# Variants of a minibinder against Regulator of sigma D

The target was Regulator of sigma D.

Target sequence: MLNRLESLTQRVGGSNELIDQWLHARKELLVSYCTVIGIKPQKEKHTPLNAKTLENFCHNLVDYLSSGHFHLYDRIIKEVEGASSPKMALTAKIHPALKNNTQTIMAFHDCYTNIEIDDDSCTEYQQALSDIGEALDARFRLEDQLIQWAAESWQAAQLADADKKSQVN

Starting binder sequence: GGLYDALSPEERKIKRQEFERKYRELQVVLAQLQAQAKKAGGYELAITNVKIHETILFLEYFARNIERLQ

Predicted complex (target, then binder):
Amino acid sequence: MLNRLESLTQRVGGSNELIDQWLHARKELLVSYCTVIGIKPQKEKHTPLNAKTLENFCHNLVDYLSSGHFHLYDRIIKEVEGASSPKMALTAKIHPALKNNTQTIMAFHDCYTNIEIDDDSCTEYQQALSDIGEALDARFRLEDQLIQWAAESWQAAQLADADKKSQVN
Amino acid sequence: GGLYDALSPEERKIKRQEFERKYRELQVVLAQLQAQAKKAGGYELAITNVKIHETILFLEYFARNIERLQ
Repeated sequence: MLNRLESLTQRVGGSNELIDQWLHARKELLVSYCTVIGIKPQKEKHTPLNAKTLENFCHNLVDYLSSGHFHLYDRIIKEVEGASSPKMALTAKIHPALKNNTQTIMAFHDCYTNIEIDDDSCTEYQQALSDIGEALDARFRLEDQLIQWAAESWQAAQLADADKKSQVN
Repeated sequence: GGLYDALSPEERKIKRQEFERKYRELQVVLAQLQAQAKKAGGYELAITNVKIHETILFLEYFARNIERLQ
């Protein structure tokens, strides 16, 4: 996931402030996920430190998901505009998949709030972290379709207009 | 409950206030989507209904966690 994020950032970074903020938030989320899985709460991880690390990951997860829903998807689509374009058909397929993915991730989040990290729950904890990692990868693949479409559309618009980013307010 | 036990009382208060703000923003978003749905047809309506459903998922999530942070 991090390698794919770096490649995407190199291709589309600097093209739009909303995309840059989105990719930054994704990086923060992935760093907190790697911190949780790198600690690997197995034998000795019944301490408050592991719970704090998990809470931080859950915080970043919810912020990422809600920011995508409320701030990024619609603002990016609106900036590209094209009510009947082929890209509207793409977004019509992606939005149900994003909603189902959110529902899956929120179900895993609820499981985290009830798991005590001890020897008896360690396997369930590791499985939940693995499942959320797979769900995040699936989400990023959906989001990257929108990001790539938006970046291509802005590049095309900038070439057509020549007046590209000196926006006041 | 459990997840938030790692937070100090001050941290819990700050997080509760943050969630309350997001909840209020979501209520505005939901109202806007519902108004769009009344005017929409075809697959625009289908997309708007999916967004309404997802907004409700977040509203329910924040409502539950506001209660947990009391």

All structures and binding outcomes described here were computed rather than measured.

## Trial 1

A swap of E to R at position 18 was evaluated, and this binder was predicted to bind about as strongly as the starting design. In the binder's first helix, E18 had only grazed target H59. R18 lay against that histidine, hydrogen-bonded to it and formed a salt bridge with target D63. The added contacts brought no evident gain, and the starting design remained the running best.

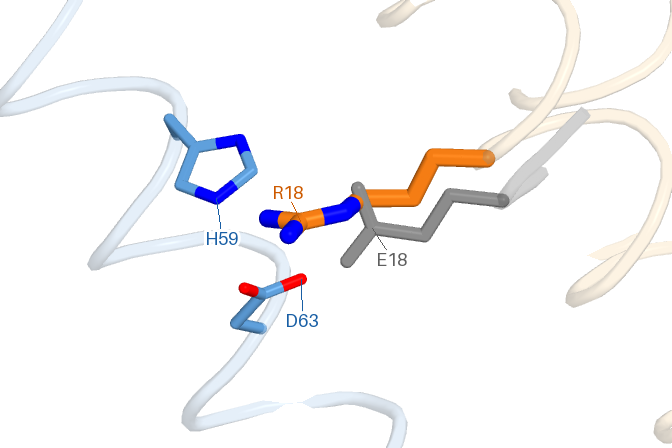
E to R at position 18, with the old side chain in gray, the new one in orange and target H59 and D63 in blue. These views use one predicted model apiece and draw its polar contacts as dashes; the description keeps to bonds found in a majority of the models.

## Trial 2

For E to S at position 54, predicted binding deteriorated sharply. From the binder's second helix, E54 had rested against target H69, K99 and T102, hydrogen-bonded to H69 and T102, and paired with the charge of target R139. The serine variant could not be placed reliably on the target and was dropped. Serine, being short and neutral, was probably unable to sustain this polar network.

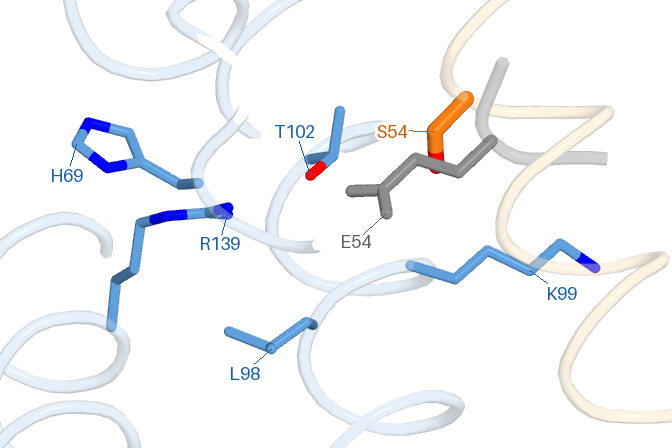
E to S at position 54, with target H69, L98, K99, T102 and R139.

## Trial 3

The binder bearing F to L at position 58 was predicted to underperform the running best. F58, in the second helix, had covered a patch formed by target L65, S66, F70, T102 and M106, of which leucine reached only M106. Hydrophobicity alone seemed insufficient without the breadth of the aromatic ring, and phenylalanine was retained.

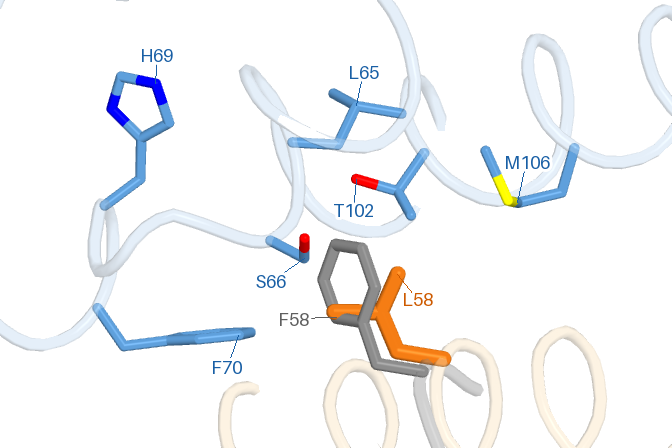
F to L at position 58, with target L65, S66, H69, F70, T102 and M106.

## Trial 4

Versus the running best, the variant with R to K at position 64 was predicted to be about an equally good binder. Lysine preserved the salt bridge from the second helix to target D110, suggesting that either positive side chain served. Binder E54 lost its salt bridge to target R139 at no apparent cost. The swap was not carried forward.

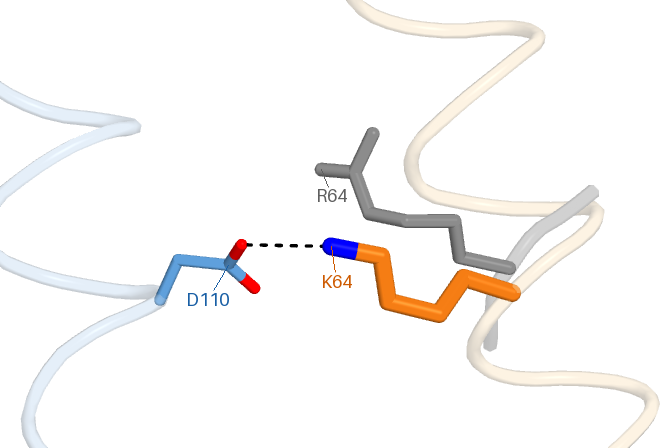
R to K at position 64, with target D110.

## Trial 5

With F to Q at position 58 in place, the binder was predicted to underperform the running best. Glutamine hydrogen-bonded to the backbone of target L65, but of the ring's broad packing it kept only the contact with target M106. Elsewhere, binder K22 gained a hydrogen bond to target S66, and binder K51 met target F70. These additions apparently could not replace the buried ring, and F58 stayed.

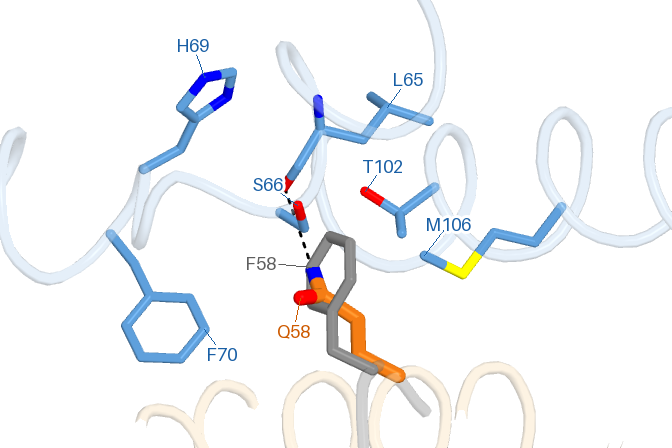
Target L65, S66, H69, F70, T102 and M106 around the swap of F to Q at position 58.

## Trial 6

A swap of Y to L at position 61 was evaluated, and this binder was predicted to bind more strongly than the running best. Y61, in the second helix, had contacted target V62, M106 and H109, with a hydrogen bond to the histidine. Leucine kept only the nonpolar partners, V62 and M106. Binder L3 also gained contact with target A51, binder L57 met target M106, and binder R68 hydrogen-bonded to the backbone of target T113, while binder E54 lost its salt bridge to target R139. The smaller side chain may have let the helix settle more snugly. This variant became the running best.

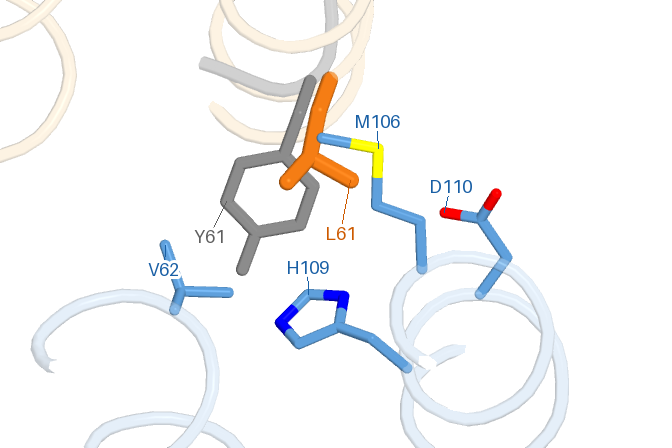
Y to L at position 61, with target V62, M106, H109 and D110.

## Trial 7

For G to L at position 1, predicted binding deteriorated greatly. At the tip of the binder's N-terminal loop, glycine had just brushed target T113, and leucine made similarly faint contact with target I115 and E116. Binder L3 traded target A51 for C58, and binder R68 lost hydrogen bonds to target N114 and the T113 backbone. A bulkier, less flexible residue may have unsettled this end of the interface. Glycine was kept.

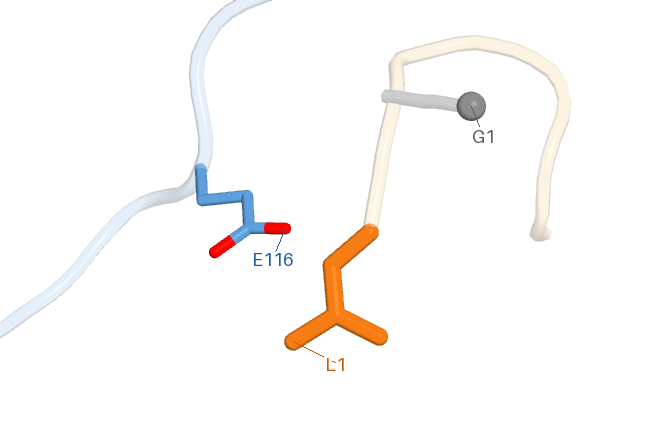
G to L at position 1 near target E116, with the old binder laid onto the new pose.

## Trial 8

The binder bearing K to L at position 51 performed much like the running best in the predictions. K51, in the second helix, had formed a salt bridge with target D74 and leaned on target H95, whereas leucine lay against target Y73. The new hydrophobic contact may have offset the lost charge pair. The running best was unchanged.

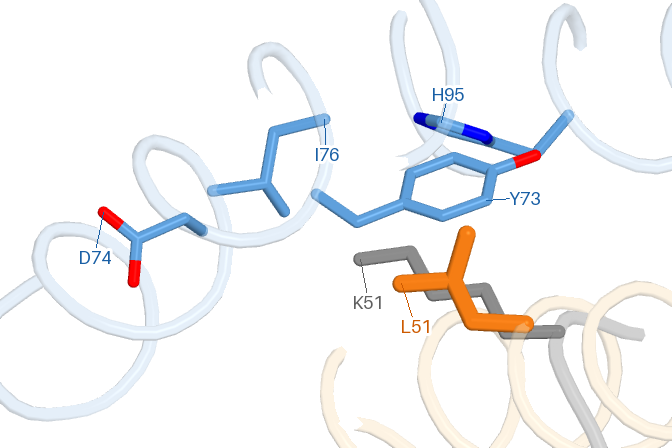
K to L at position 51, with target Y73, D74, I76 and H95.

## Trial 9

Versus the running best, the variant with T to A at position 55 was predicted to be a far weaker binder. Both residues touched target F70 from the second helix, so the local contacts did not explain the large drop. Elsewhere, binder E54 lost its packing against target T102, and binder R68 lost its packing and backbone hydrogen bond with target T113. Threonine may have helped to seat the whole helix, and it was retained.

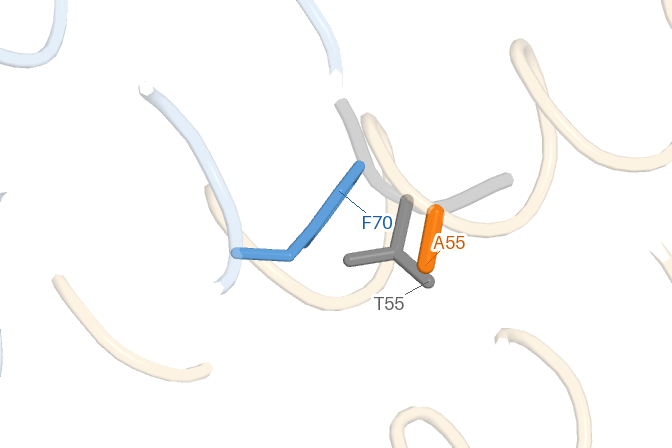
T to A at position 55, with target F70.

## Trial 10

With R to L at position 68 in place, the binder was predicted to fall far short of the running best. Near the end of the second helix, R68 had lain against target T113 and N114 and hydrogen-bonded to both, including the T113 backbone. No dependable binding arrangement emerged for the variant, plausibly because a leucine side chain cannot form such bonds. The swap was set aside.

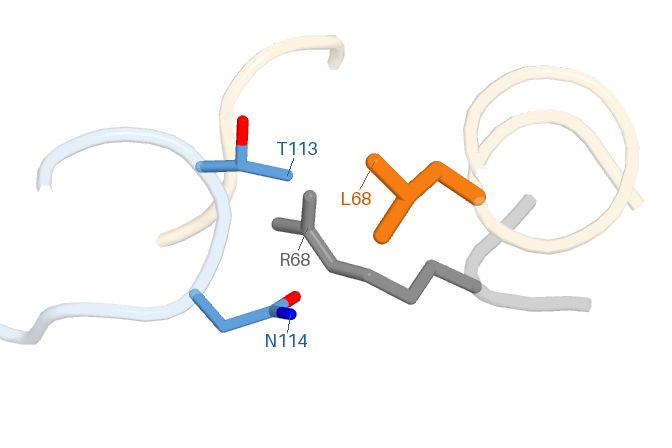
R to L at position 68, with target T113 and N114.

## Trial 11

A swap of Y to V at position 4 was evaluated, and this binder was predicted to bind more weakly than the running best. Y4, in the N-terminal loop, had rested on target E55, which valine scarcely reached. Binder A6 gained contact with target K52, and binder E18 and F19 with target H59, but hydrogen bonds were lost from binder K15 to target H59 and from binder R68 to target T113. The larger ring probably helped to position the loop, and tyrosine stayed.

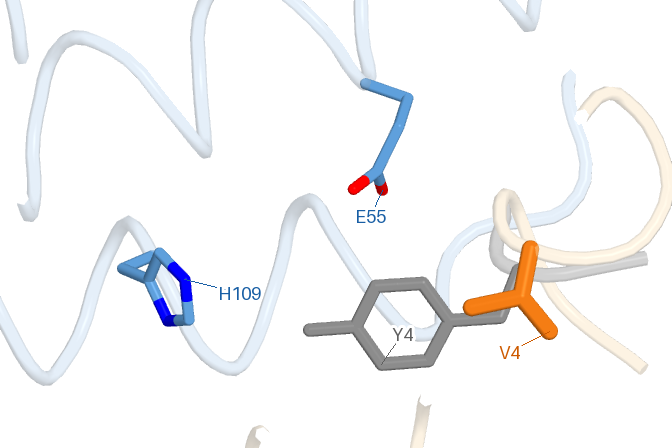
Y to V at position 4, with target E55 and H109.

## Trial 12

For R to W at position 68, predicted binding deteriorated severely. Arginine had hydrogen-bonded to target T113 and N114, whereas the tryptophan variant had no reliable placement. Together with the leucine result, this suggested that hydrophobic bulk could not stand in for a flexible, positively charged hydrogen-bond donor. Arginine was kept.

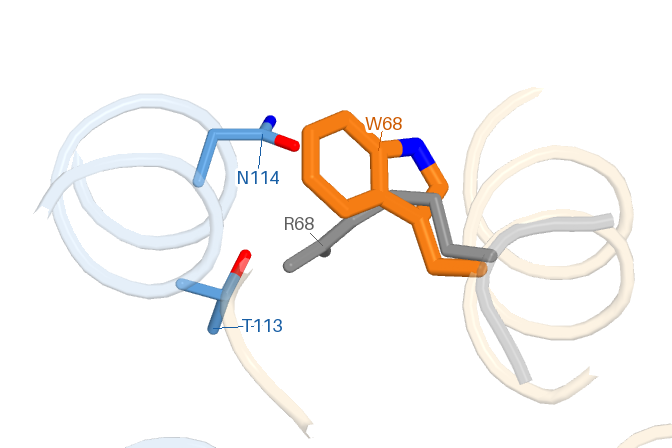
R to W at position 68 near target T113 and N114, with the variant laid onto the earlier design's pose.

## Trial 13

The binder bearing F to N at position 62 was predicted to underperform the running best by a wide margin. F62, in the second helix, had packed against target V62, while asparagine instead hydrogen-bonded to target S66. Contacts shifted widely: binder L3 moved from target A51 to C58, binder I47 and K51 gained target I77 and F70, respectively, and binder L7 and L26 lost target E55 and F70. A small polar residue appeared ill suited to this nonpolar stretch, and the swap was dropped.

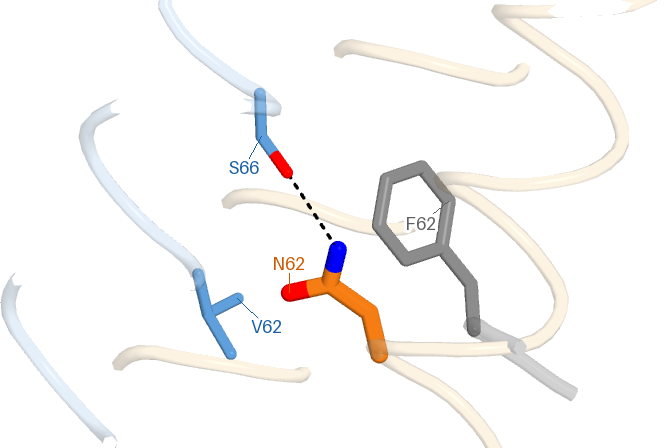
F to N at position 62, with target V62 and S66.

## Trial 14

Versus the running best, the variant with A to I at position 6 was predicted to be the stronger binder. In the N-terminal loop, alanine had only skimmed target A51 and K52. Isoleucine packed against both and against target E55, probably because its greater reach let it cover more of the target's helix surface. It was carried forward with L61 in the new running best.

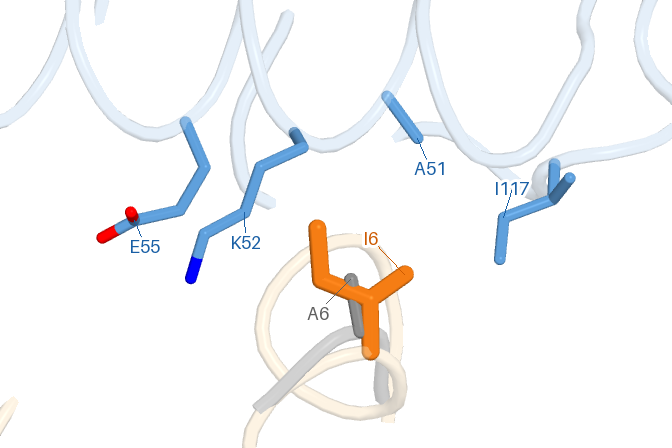
A to I at position 6, with target A51, K52, E55 and I117.

## Trial 15

With L to V at position 3 in place, the binder was predicted to bind far more weakly than the running best. Valine preserved this loop residue's contacts with target L54, E55 and T113, including the hydrogen bond between its backbone and that of T113. It no longer reached target A51, and binder R68 lost its packing against target N114. The shorter, beta-branched side chain may have filled the site poorly, although these modest changes did not fully explain so large a drop. Leucine stayed.

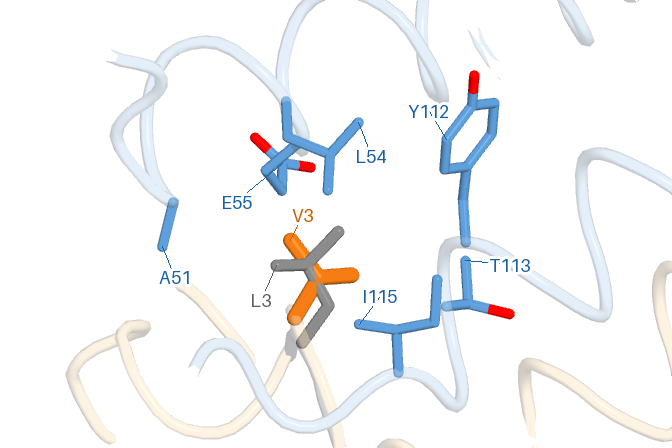
L to V at position 3, with target A51, L54, E55, Y112, T113 and I115.

## Trial 16

A swap of L to A at position 26 was evaluated, and this binder was predicted to bind more strongly than the running best. Like leucine, alanine contacted target F70 from the first helix. Binder F62 shifted from target V62 to F70, binder K22 took up contact with target V62, and binder L61 reached target H109, while binder E54 lost its hydrogen bond to target H69. Trimming the side chain may have made room for closer packing around target F70. A26 joined I6 and L61 in the running best.

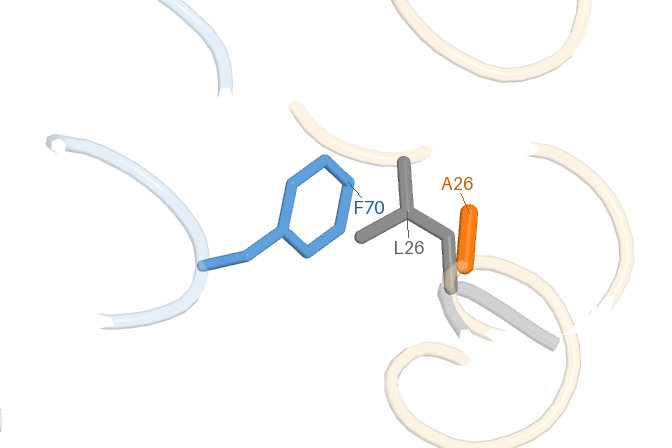
L to A at position 26, with target F70.

## Trial 17

For F to Q at position 58, now made in the updated running best, predicted binding deteriorated. The ring had contacted target L65, S66, H69, F70, T102 and M106. With glutamine, the binder adopted a different pose in which this residue lay against target K99 alone. As in the earlier swaps here, the aromatic ring seemed necessary to fill the patch, and it was retained.

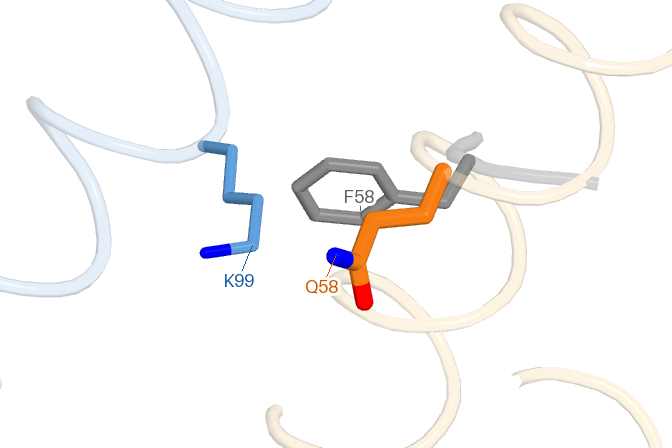
F to Q at position 58 near target K99, with the old binder laid onto the new pose.

## Trial 18

The binder bearing I to R at position 6 was predicted to perform about as well as the running best. Isoleucine had contacted target A51, K52 and E55, whereas arginine lay against target A51 and I117. Since isoleucine had ranked above alanine, reach appeared to matter more here than charge or polarity. The running best kept isoleucine.

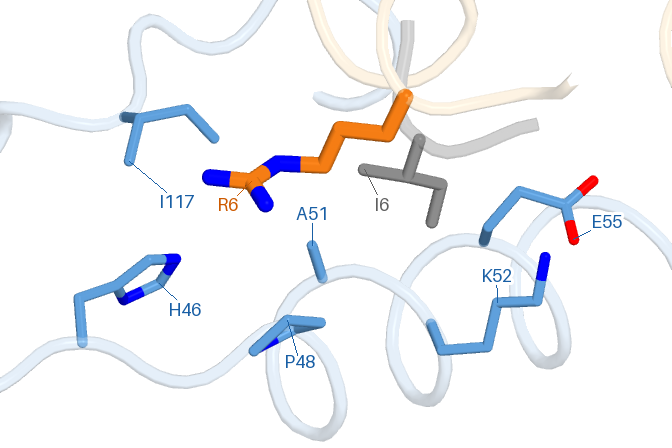
I to R at position 6, with target H46, P48, A51, K52, E55 and I117.

## Trial 19

Versus the running best, the variant with E to K at position 54 was predicted to be a much weaker binder. E54 had nestled among target H69, K99 and T102, with a hydrogen bond to T102, and the lysine variant could not be positioned with any certainty. As serine had also fared poorly, the site probably favored glutamate's shape and negative charge near target K99 and R139, even though the R139 salt bridge itself had proved dispensable. The swap was not kept.

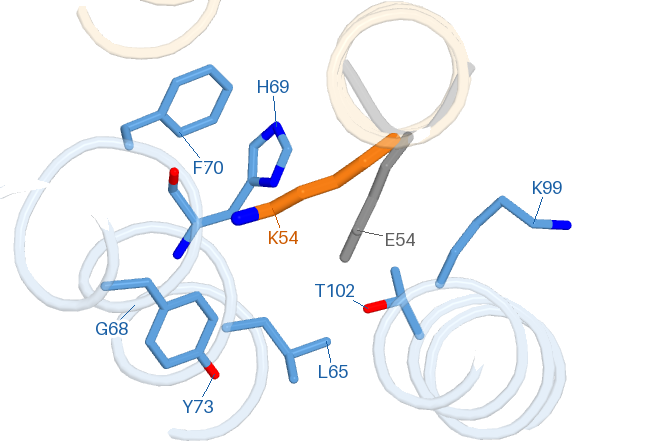
E to K at position 54 near target H69, F70, K99 and T102, with the variant laid onto the earlier design's pose.

## Best design and what the predictions favored

The best design overall came from trial 16 and combined A to I at position 6, L to A at position 26 and Y to L at position 61. It was predicted to bind far more strongly than the starting design, and its interface was modelled with confidence.

Final binder sequence: GGLYDILSPEERKIKRQEFERKYREAQVVLAQLQAQAKKAGGYELAITNVKIHETILFLELFARNIERLQ

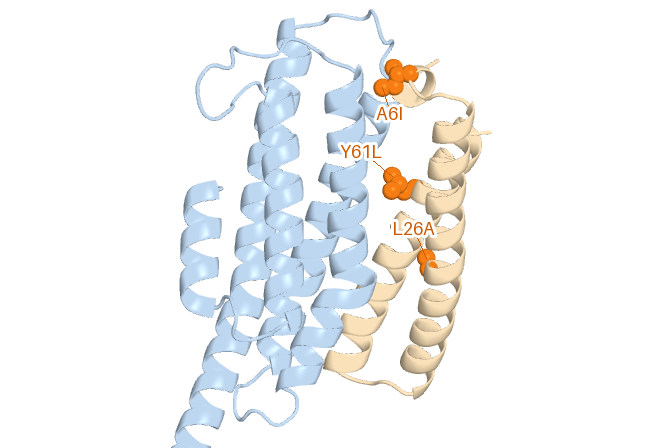
The final complex, with the target in pale blue, the binder in pale orange and the side chains that differ from the start as orange spheres.

The predictions favored a largely nonpolar center on the binder's second helix. Aromatic F58 spanned the target patch around L65, F70 and M106, with binder T55 and F62 also meeting target F70. Polar anchors flanked this center: binder E54 among target H69, K99 and T102, and binder R68 beside target D110, T113 and N114.

The preferred size depended on the site. Leucine ranked above tyrosine at binder position 61, and alanine above leucine at position 26. The binder's N-terminal loop did best with G1, L3, Y4 and a residue longer than alanine at position 6, either isoleucine or arginine. Binder positions 18, 51 and 64 tolerated the swaps tried, and an extra salt bridge did not by itself improve predicted binding.

The predictions argued against serine or a reversed charge at binder position 54, hydrophobic replacements at 68, loss of the rings at 4, 58 and 62, shorter side chains at 3 and 55, and added bulk at 1.